The starting design was a 125-residue nanobody modelled against Meso_3232, a UPF0235 protein from Alphaproteobacteria.

Target: MPPSSWSRRSKNGIEIFVRLTPKSSSDAIEGVTEGPDGQAFLKARVRAIPEAGKANEALERLLASALGVPRRDVAVSSGAASRRKTVSITGDAAPLIASLDTIAEKRQGGGASAET

Starting nanobody: QVQLQESGGGLVQPGGSLRLSCAASGFTVNDYGMSWVRQAPGEGREWVSYIRRGSNVKYYADSVKGRFTIARDNVKNTLYLLMDSLKSDDTAVYYCARSEAVPGPDGIPRVRFVWGQGTQVTVSS

The predicted pose of the binder on its target:
């Protein structure tokens, strides 16, 4: 069973489902959003334009930085025609899931009481 | 002050059981992701188990699946690790850890852990 509806274990680590907004004013992880019927994804923004893989590369850097893993261990594995992507993250699944859960549940501005 | 105090370690024979406790003060255990992490002599840290804040969603390392159970007691504000079918490979210092997101450089969040002092588990025939 996957640990959450926006992530699942894979053979070499985990896969996460991301809704990416490119051409944004900032690179940021914005938390989890859930649609009807329980579908969920991690929301992220990048400054990069959605051309020639630039947005995907920026997303990979953002996630690698937030998780503290090498950039080579983070790859967009499916990007379909929409902004919805699957990102593969190589590594020990347990600490990756713990870190992702912690990052995804933060409030904007980095603290429980902080305002953005 | 935020503190985590582990207890319940000791010497046990293979096949035995132990229950580790992590008493928390200065915060509510249910408000944070909580983990058990172990370190054997001369080895790096190994993440054993994690329980998601505010839920019973749990994760286990493959090396302990089916043998270990993480649990939270909100009345006692305490985290537990129930260890069954212990093996010599389970010998380690076991740490309780609290995870939190903090602002990193340039505003990208990073995970920080608060650690307890550890409790020794020794499985020896």
């Amino acid at each position: 069973m996957p640990p959450s509806s926006w992530s699942r274990r894979s053979k070499n680590g985990i896969e996460i489902f991301v809704r990416l907004t490119p051409k944004s004013s900032s690179d940021a992880i914005e938390g989890v959003t859930e649609g009807p019927d329980g579908q969920a994804f991690l929301k992220a923004r990048v400054r990069a334009i959605p051309e020639a893989g630039k947005a995907n590369e920026a997303l990979e850097r953002l996630l690698a930085s937030a998780l503290g893993v090498p950039r080579r261990d983070v790859a967009v594995s499916s990007g379909a025609a929409s902004r919805r992507k699957t990102v593969s993250i190589t590594g020990d699944a347990a600490p990756l899931i713990a870190s992702l859960d912690t990052i995804a549940e933060k409030r904007q501005g980095g603290g429980a009481s902080a305002e953005t | 002050q935020v503190q985590l105090q582990e207890s319940g370690g000791g010497l046990v024979q293979p096949g035995g059981s132990l229950r580790l406790s992590c008493a928390a003060s200065g915060f509510t255990v249910n408000d944070y992701g909580m983990s058990w992490v172990r370190q054997a002599p001369g080895e790096g840290r190994e993440w054993v188990s994690y329980i998601r804040r505010g839920s019973n969603v749990k994760y286990y390392a493959d090396s302990v699946k089916g043998r270990f159970t993480i649990a939270r007691d909100n009345v006692k504000n305490t985290l537990y690790l129930l260890m069954d079918s212990l093996k010599s490979d389970d010998t380690a210092v076991y740490y309780c850890a609290r995870s939190e997101a903090v602002p990193g450089p340039d505003g990208i969040p990073r995970v920080r852990f608060v650690w307890g002092q550890g409790t020794q588990v020794t499985v020896s025939s």

All structures and binding outcomes were computed, not measured in a laboratory. Numbering is sequential along each chain, without an antibody scheme, and residues are the binder's unless marked as the target's.

The nanobody lay along a target helix. Framework residue W47 rested on target P95, and in CDR2, Y50 covered target A98 and D101, while R52 and R53 formed salt bridges with target D101 and E105, respectively. In CDR3, S99 hydrogen-bonded to target T102, V111 sat against target S99, T102 and I103, and I108 reached target L62 and A66 on another helix. This design was the first reference.

E100Q with P103I seemed to enhance predicted affinity. Position 100 only grazed target T102 either way, but I103 leaned on target R107, whereas proline had lacked a steady partner. Isoleucine may have suited the arginine's hydrocarbon stem, although two changes and a shifted pose left the credit uncertain. This mutant became the reference.

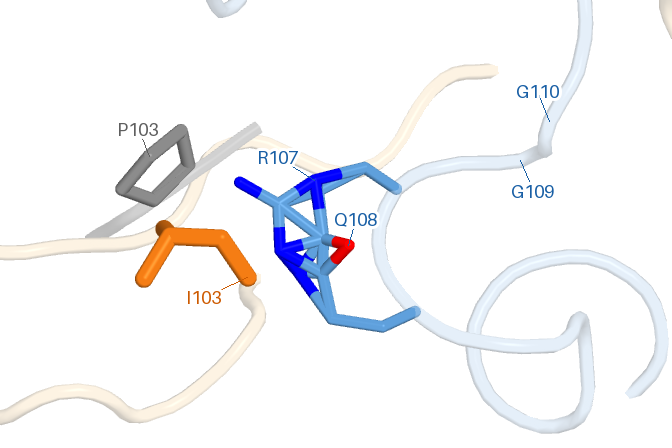
P103I near target R107 and Q108, with the old side chain gray, the new one orange and target residues blue. Dashes in these pictures mark polar contacts in a single prediction; the text follows the consensus of the predictions, so the two can differ.

With Y59F and R110T, the binder was predicted to bind far less avidly. Without its hydroxyl, the ring at 59 left target A94 and I97 for target P2 and P3, and threonine lost R110's hydrogen bond to target S65. The pose moved, also breaking R53's salt bridge. Either change could have been responsible.

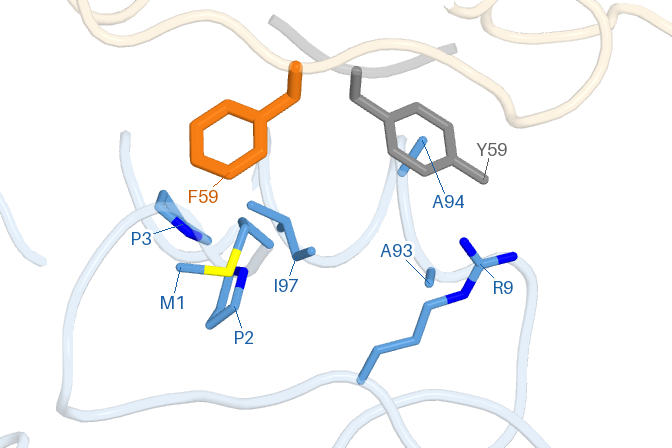
Y59F among target M1, P2, P3, A94 and I97.

Y32F with R53H was flagged as making little difference to computed affinity. In CDR1, F32 traded target A112 and S113 for target Q108, while H53 held target E105 through a hydrogen bond instead of a salt bridge. New contacts with target K106 in the shifted pose may have offset the losses. The reference stayed.

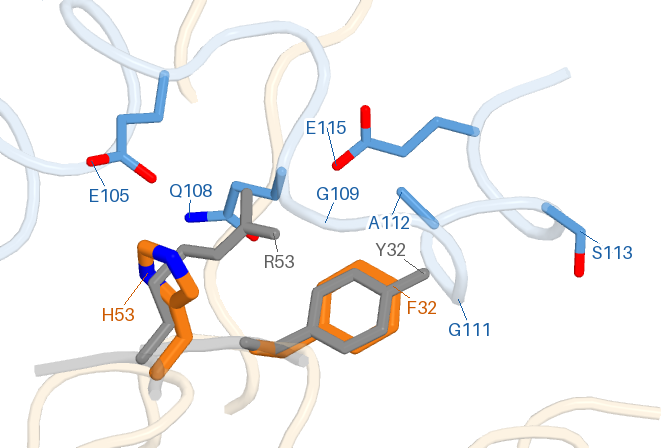
Y32F and R53H near target E105, Q108, A112 and S113.

On evaluation, A101P bound more weakly than the reference in the model. Proline added packing against target T102, G111 and A112, but two hydrogen bonds disappeared: S99 to target T102, and the V111 backbone to target A66. The ring may have constrained CDR3 unfavorably.

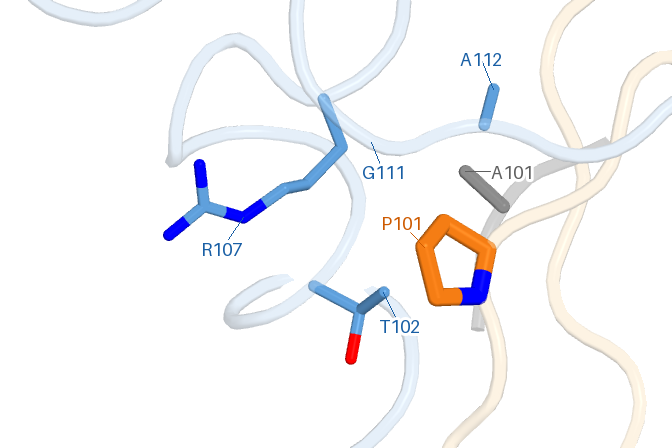
A101P beside target T102, G111 and A112.

V111Y seemed to diminish predicted affinity sharply. Valine had fitted against target S99 and T102, whereas the mutant could not be placed reliably. Tyrosine was perhaps too bulky, but there were no dependable contacts to confirm this.

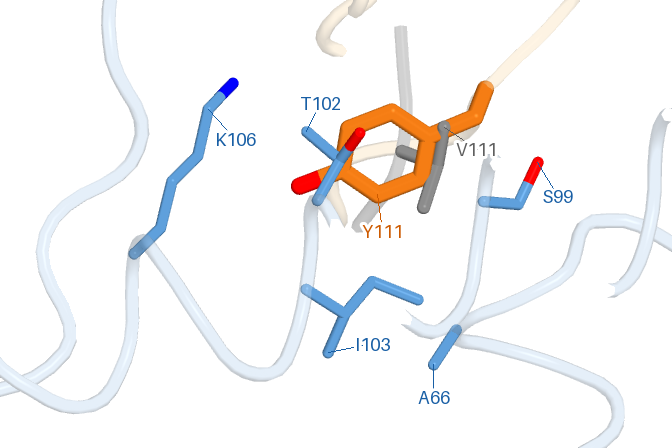
V111Y with target A66, S99, T102 and I103.

With R110S alone, the binder was expected to hold the target much less avidly. Serine merely brushed target S65 and A66, and a new hydrogen bond from Q100 to target S113 did not compensate. Arginine's long reach and its hydrogen bond to target S65 probably mattered.

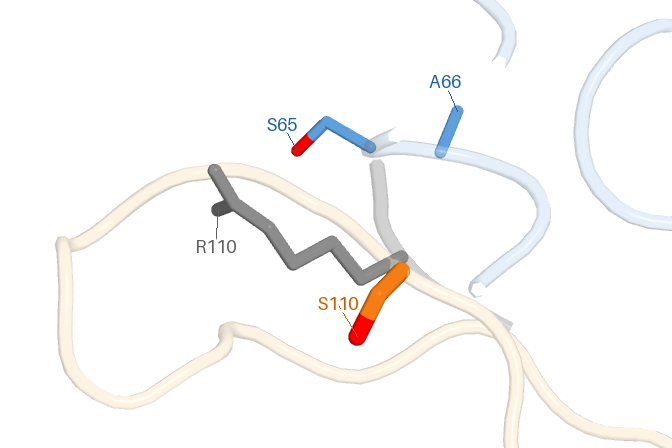
R110S beside target S65 and A66.

R53W with Q100E raised a flag for a possible loss of modelled affinity. Tryptophan lay against target E105 and R107 and bonded to the former's backbone, but gave up the salt bridge. Position 100 still only skimmed target T102. The missing charge pair may have contributed, as may a pose shift that separated Y50 from target I97.

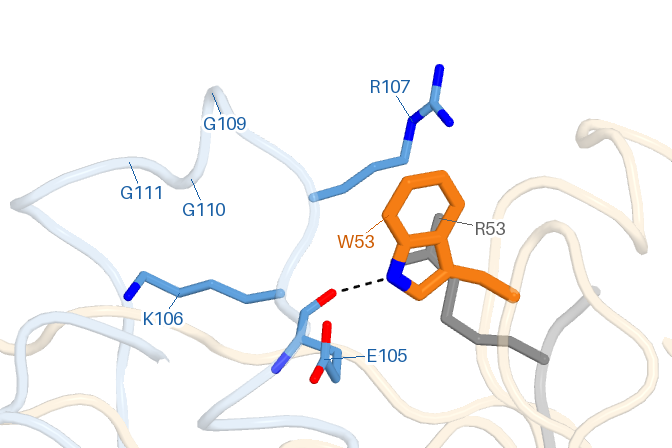
R53W near target E105, K106 and R107.

The mutant carrying R53Y and Y59E was computed to bind more weakly than the reference. E59 gained a salt bridge with target R9 but lost the ring's contacts with target M1 and A94, while Y53 touched target E105 without pairing charges. The new bridge apparently could not repay those losses.

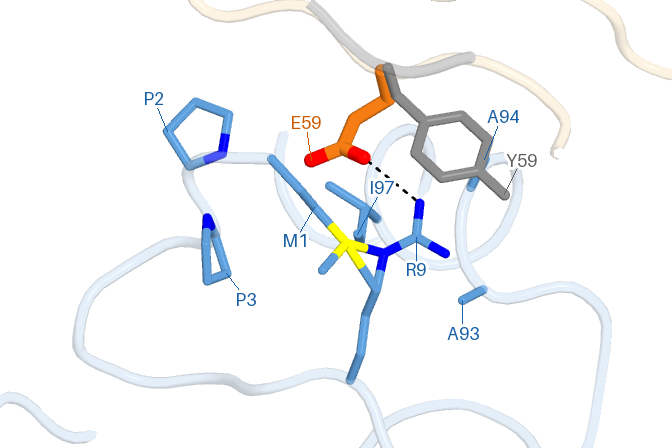
Y59E among target M1, R9, A94 and I97.

N56D with A101P appeared to lower predicted affinity. Neither residue at 56 engaged the target steadily. P101 pressed on target T102, and the same two hydrogen bonds vanished as with A101P alone, again suggesting that proline fitted this version of the loop poorly.

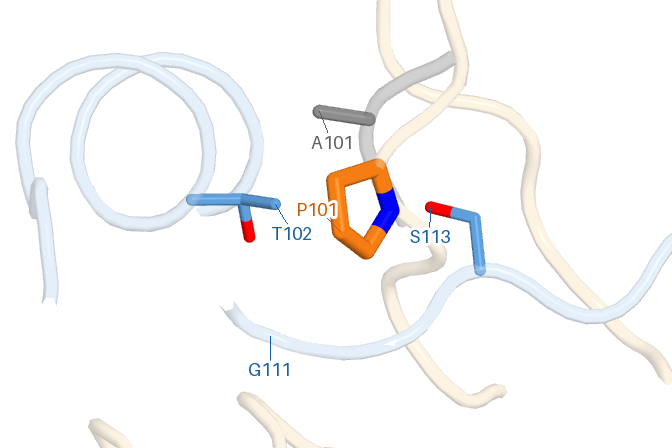
A101P near target T102, G111 and S113.

With V111P, the modelled binder may well have bound far more avidly. Proline, which has no backbone NH, lost the hydrogen bond with target A66 but stayed against target S99 and T102. Its neighbors gained: P109 met target I103, and R110 added packing on target A66 and a bond to the backbone of target S65. The ring plausibly set the loop in a better-fitting shape. This mutant became the reference.

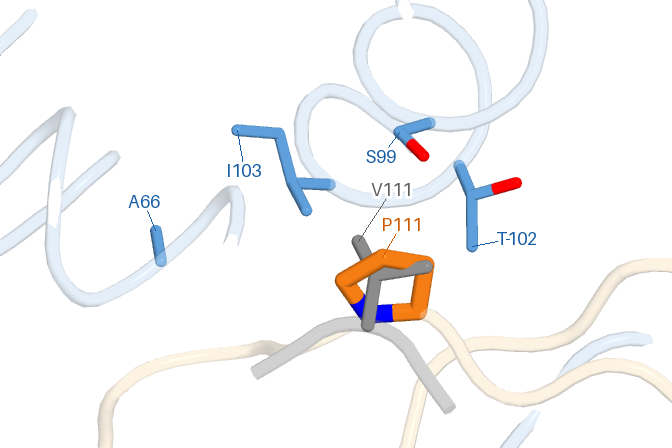
V111P among target A66, S99, T102 and I103.

V57D with A101P was flagged for a possible gain in computed affinity. Position 57 had no lasting contact before or after. P101 settled against target T102 and E105, where alanine had made only glancing contacts, and Y59 gained target M1 and P2. With P111 present, the backbone bond to target A66 was no longer there to lose, which may explain proline's different showing, although V57D could have contributed. Both changes entered the reference.

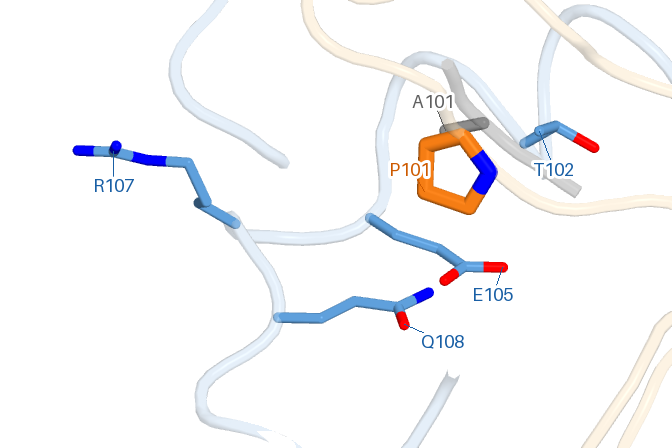
A101P beside target T102, E105 and R107.

When evaluated, P101S gave weaker predicted binding than the reference. Serine hydrogen-bonded to target R107 and S113 but left target E105, and both S99 and P111 lost their hold on target T102. In this loop, proline's fit against the helix seemed worth more than extra polar contacts.

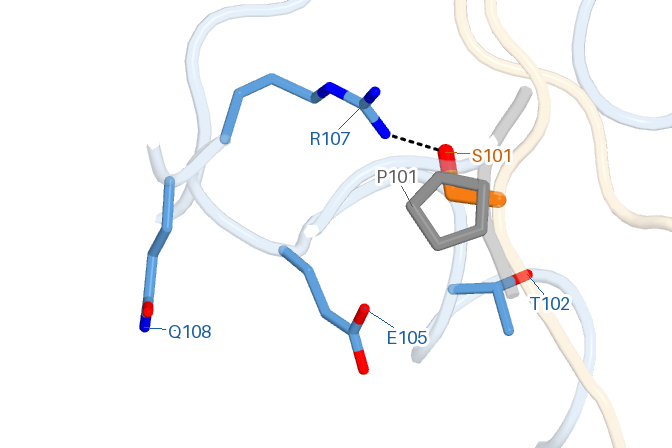
P101S beside target T102, E105 and R107.

Y50M seemed to cut modelled affinity severely. Tyrosine had covered target I97, A98 and D101 and hydrogen-bonded to that aspartate. Methionine touched only target M1 and I97, and the pose shifted. The site probably needed the broad ring, its hydroxyl or both.

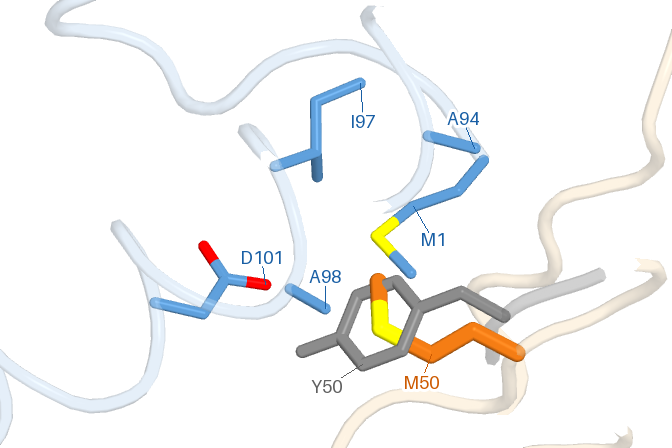
Y50M among target M1, I97, A98 and D101.

With P101L and P111V, the binder was predicted to bind much less avidly. Valine recovered the backbone bond with target A66, and leucine exchanged target E105 for target I103 and K106. However, the binder moved, Y50 lost its packing on target D101, and Y59 left target P2 and I97. Removing both prolines may have disturbed the fit well beyond CDR3.

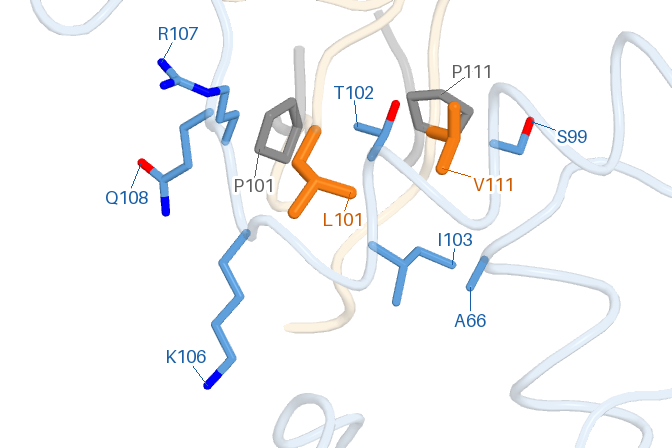
P101L and P111V with target A66, S99, T102, I103 and K106.

Q100E was flagged as possibly neutral for predicted affinity and was not kept. Both side chains scarcely reached target T102. This hinted that P103I had driven the earlier paired gain, though the loop had since changed.

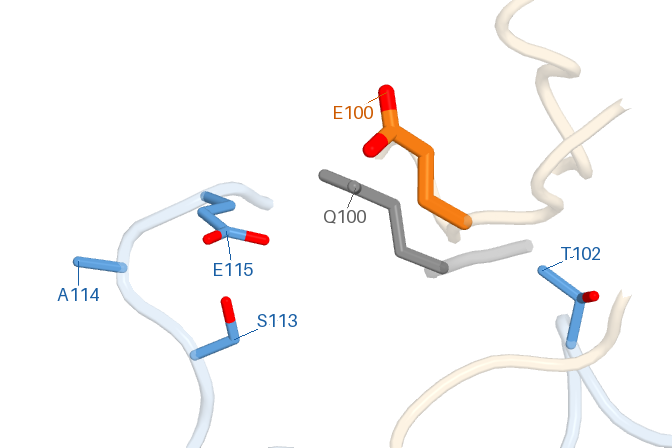
Q100E near target T102 and S113.

Evaluated together, P101H and F113M gave far weaker computed binding than the reference. Histidine kept proline's packing partners and bonded to the backbone of target T102, but S99 lost its hydrogen bond to that residue. M113 gave up a faint contact with target S99. The two effects could not be separated.

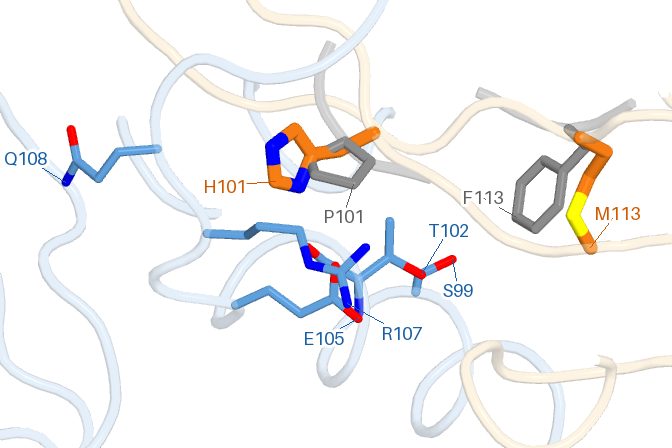
P101H and F113M near target S99, T102 and E105.

I103Q with R110Y appeared to reduce predicted affinity greatly. Glutamine let go of target R107, and tyrosine made neither of arginine's hydrogen bonds to target S65. The pose also shifted. The result agreed with R110S, although I103Q may have added to the damage.

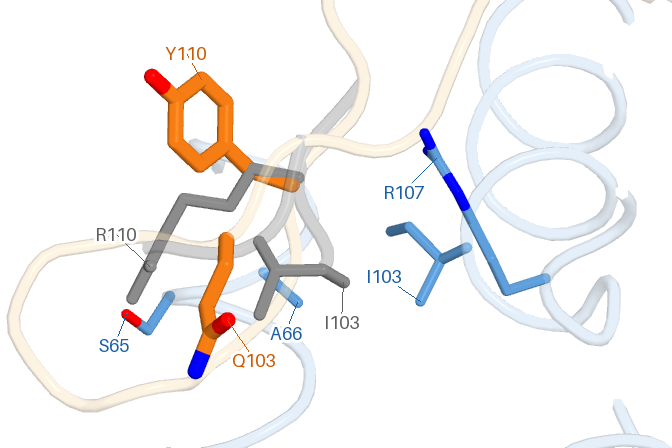
I103Q and R110Y with target S65, A66, I103 and R107.

With Q100D, the binder was expected to bind far less avidly. Aspartate, like glutamine, hardly touched target T102, yet S99 lost its hydrogen bond there. Since glutamate had been tolerated, charge alone was an unlikely cause. The shorter side chain may have altered the loop, but the contacts did not fully explain so large a drop.

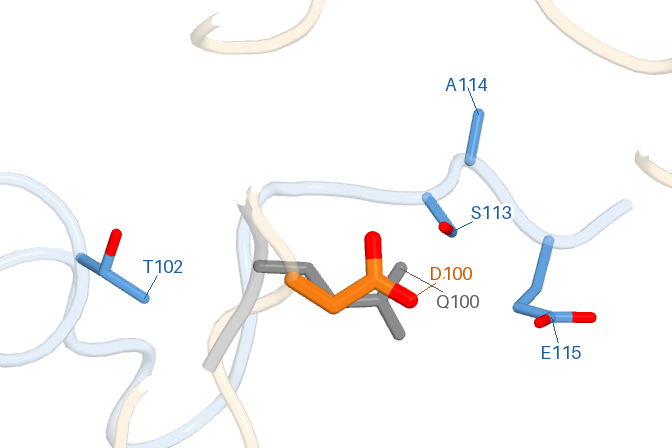
Q100D near target T102 and S113.

The best design carried V57D, E100Q, A101P, P103I and V111P. It had a confidently modelled interface and was predicted to bind far better than the start.

Final nanobody: QVQLQESGGGLVQPGGSLRLSCAASGFTVNDYGMSWVRQAPGEGREWVSYIRRGSNDKYYADSVKGRFTIARDNVKNTLYLLMDSLKSDDTAVYYCARSQPVIGPDGIPRPRFVWGQGTQVTVSS

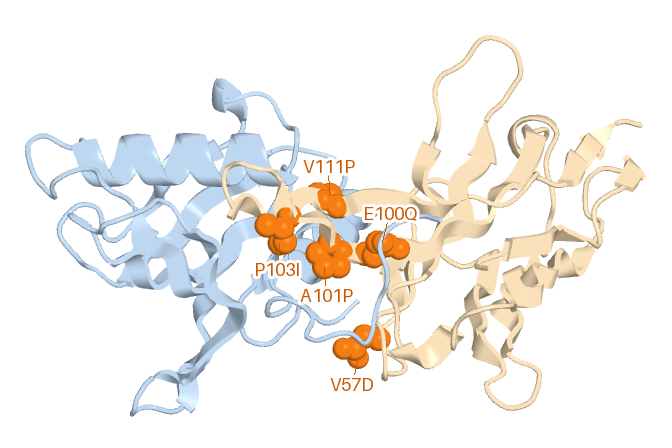
The final complex, with the target pale blue, the binder pale orange and side chains that differ from the start as orange spheres.

Overall, the predictions favored aromatic residues along the target helix from A94 to D101, supplied by W47, Y59 and especially Y50 with its hydroxyl. They retained arginines at 52 and 53 opposite target D101 and E105, though histidine at 53 was tolerated alongside Y32F. In CDR3 they favored nonpolar isoleucines at 103 and 108, a long hydrogen-bonding arginine at 110 for target S65, and a compact proline at 111. Proline at 101 was favored only once P111 was present. They disfavored tyrosine at 111, aspartate at 100 and the tested replacements of Y50 and R110. Every mutant that lost the hydrogen bond from S99 to target T102 also fared worse in the model, whatever contacts it gained.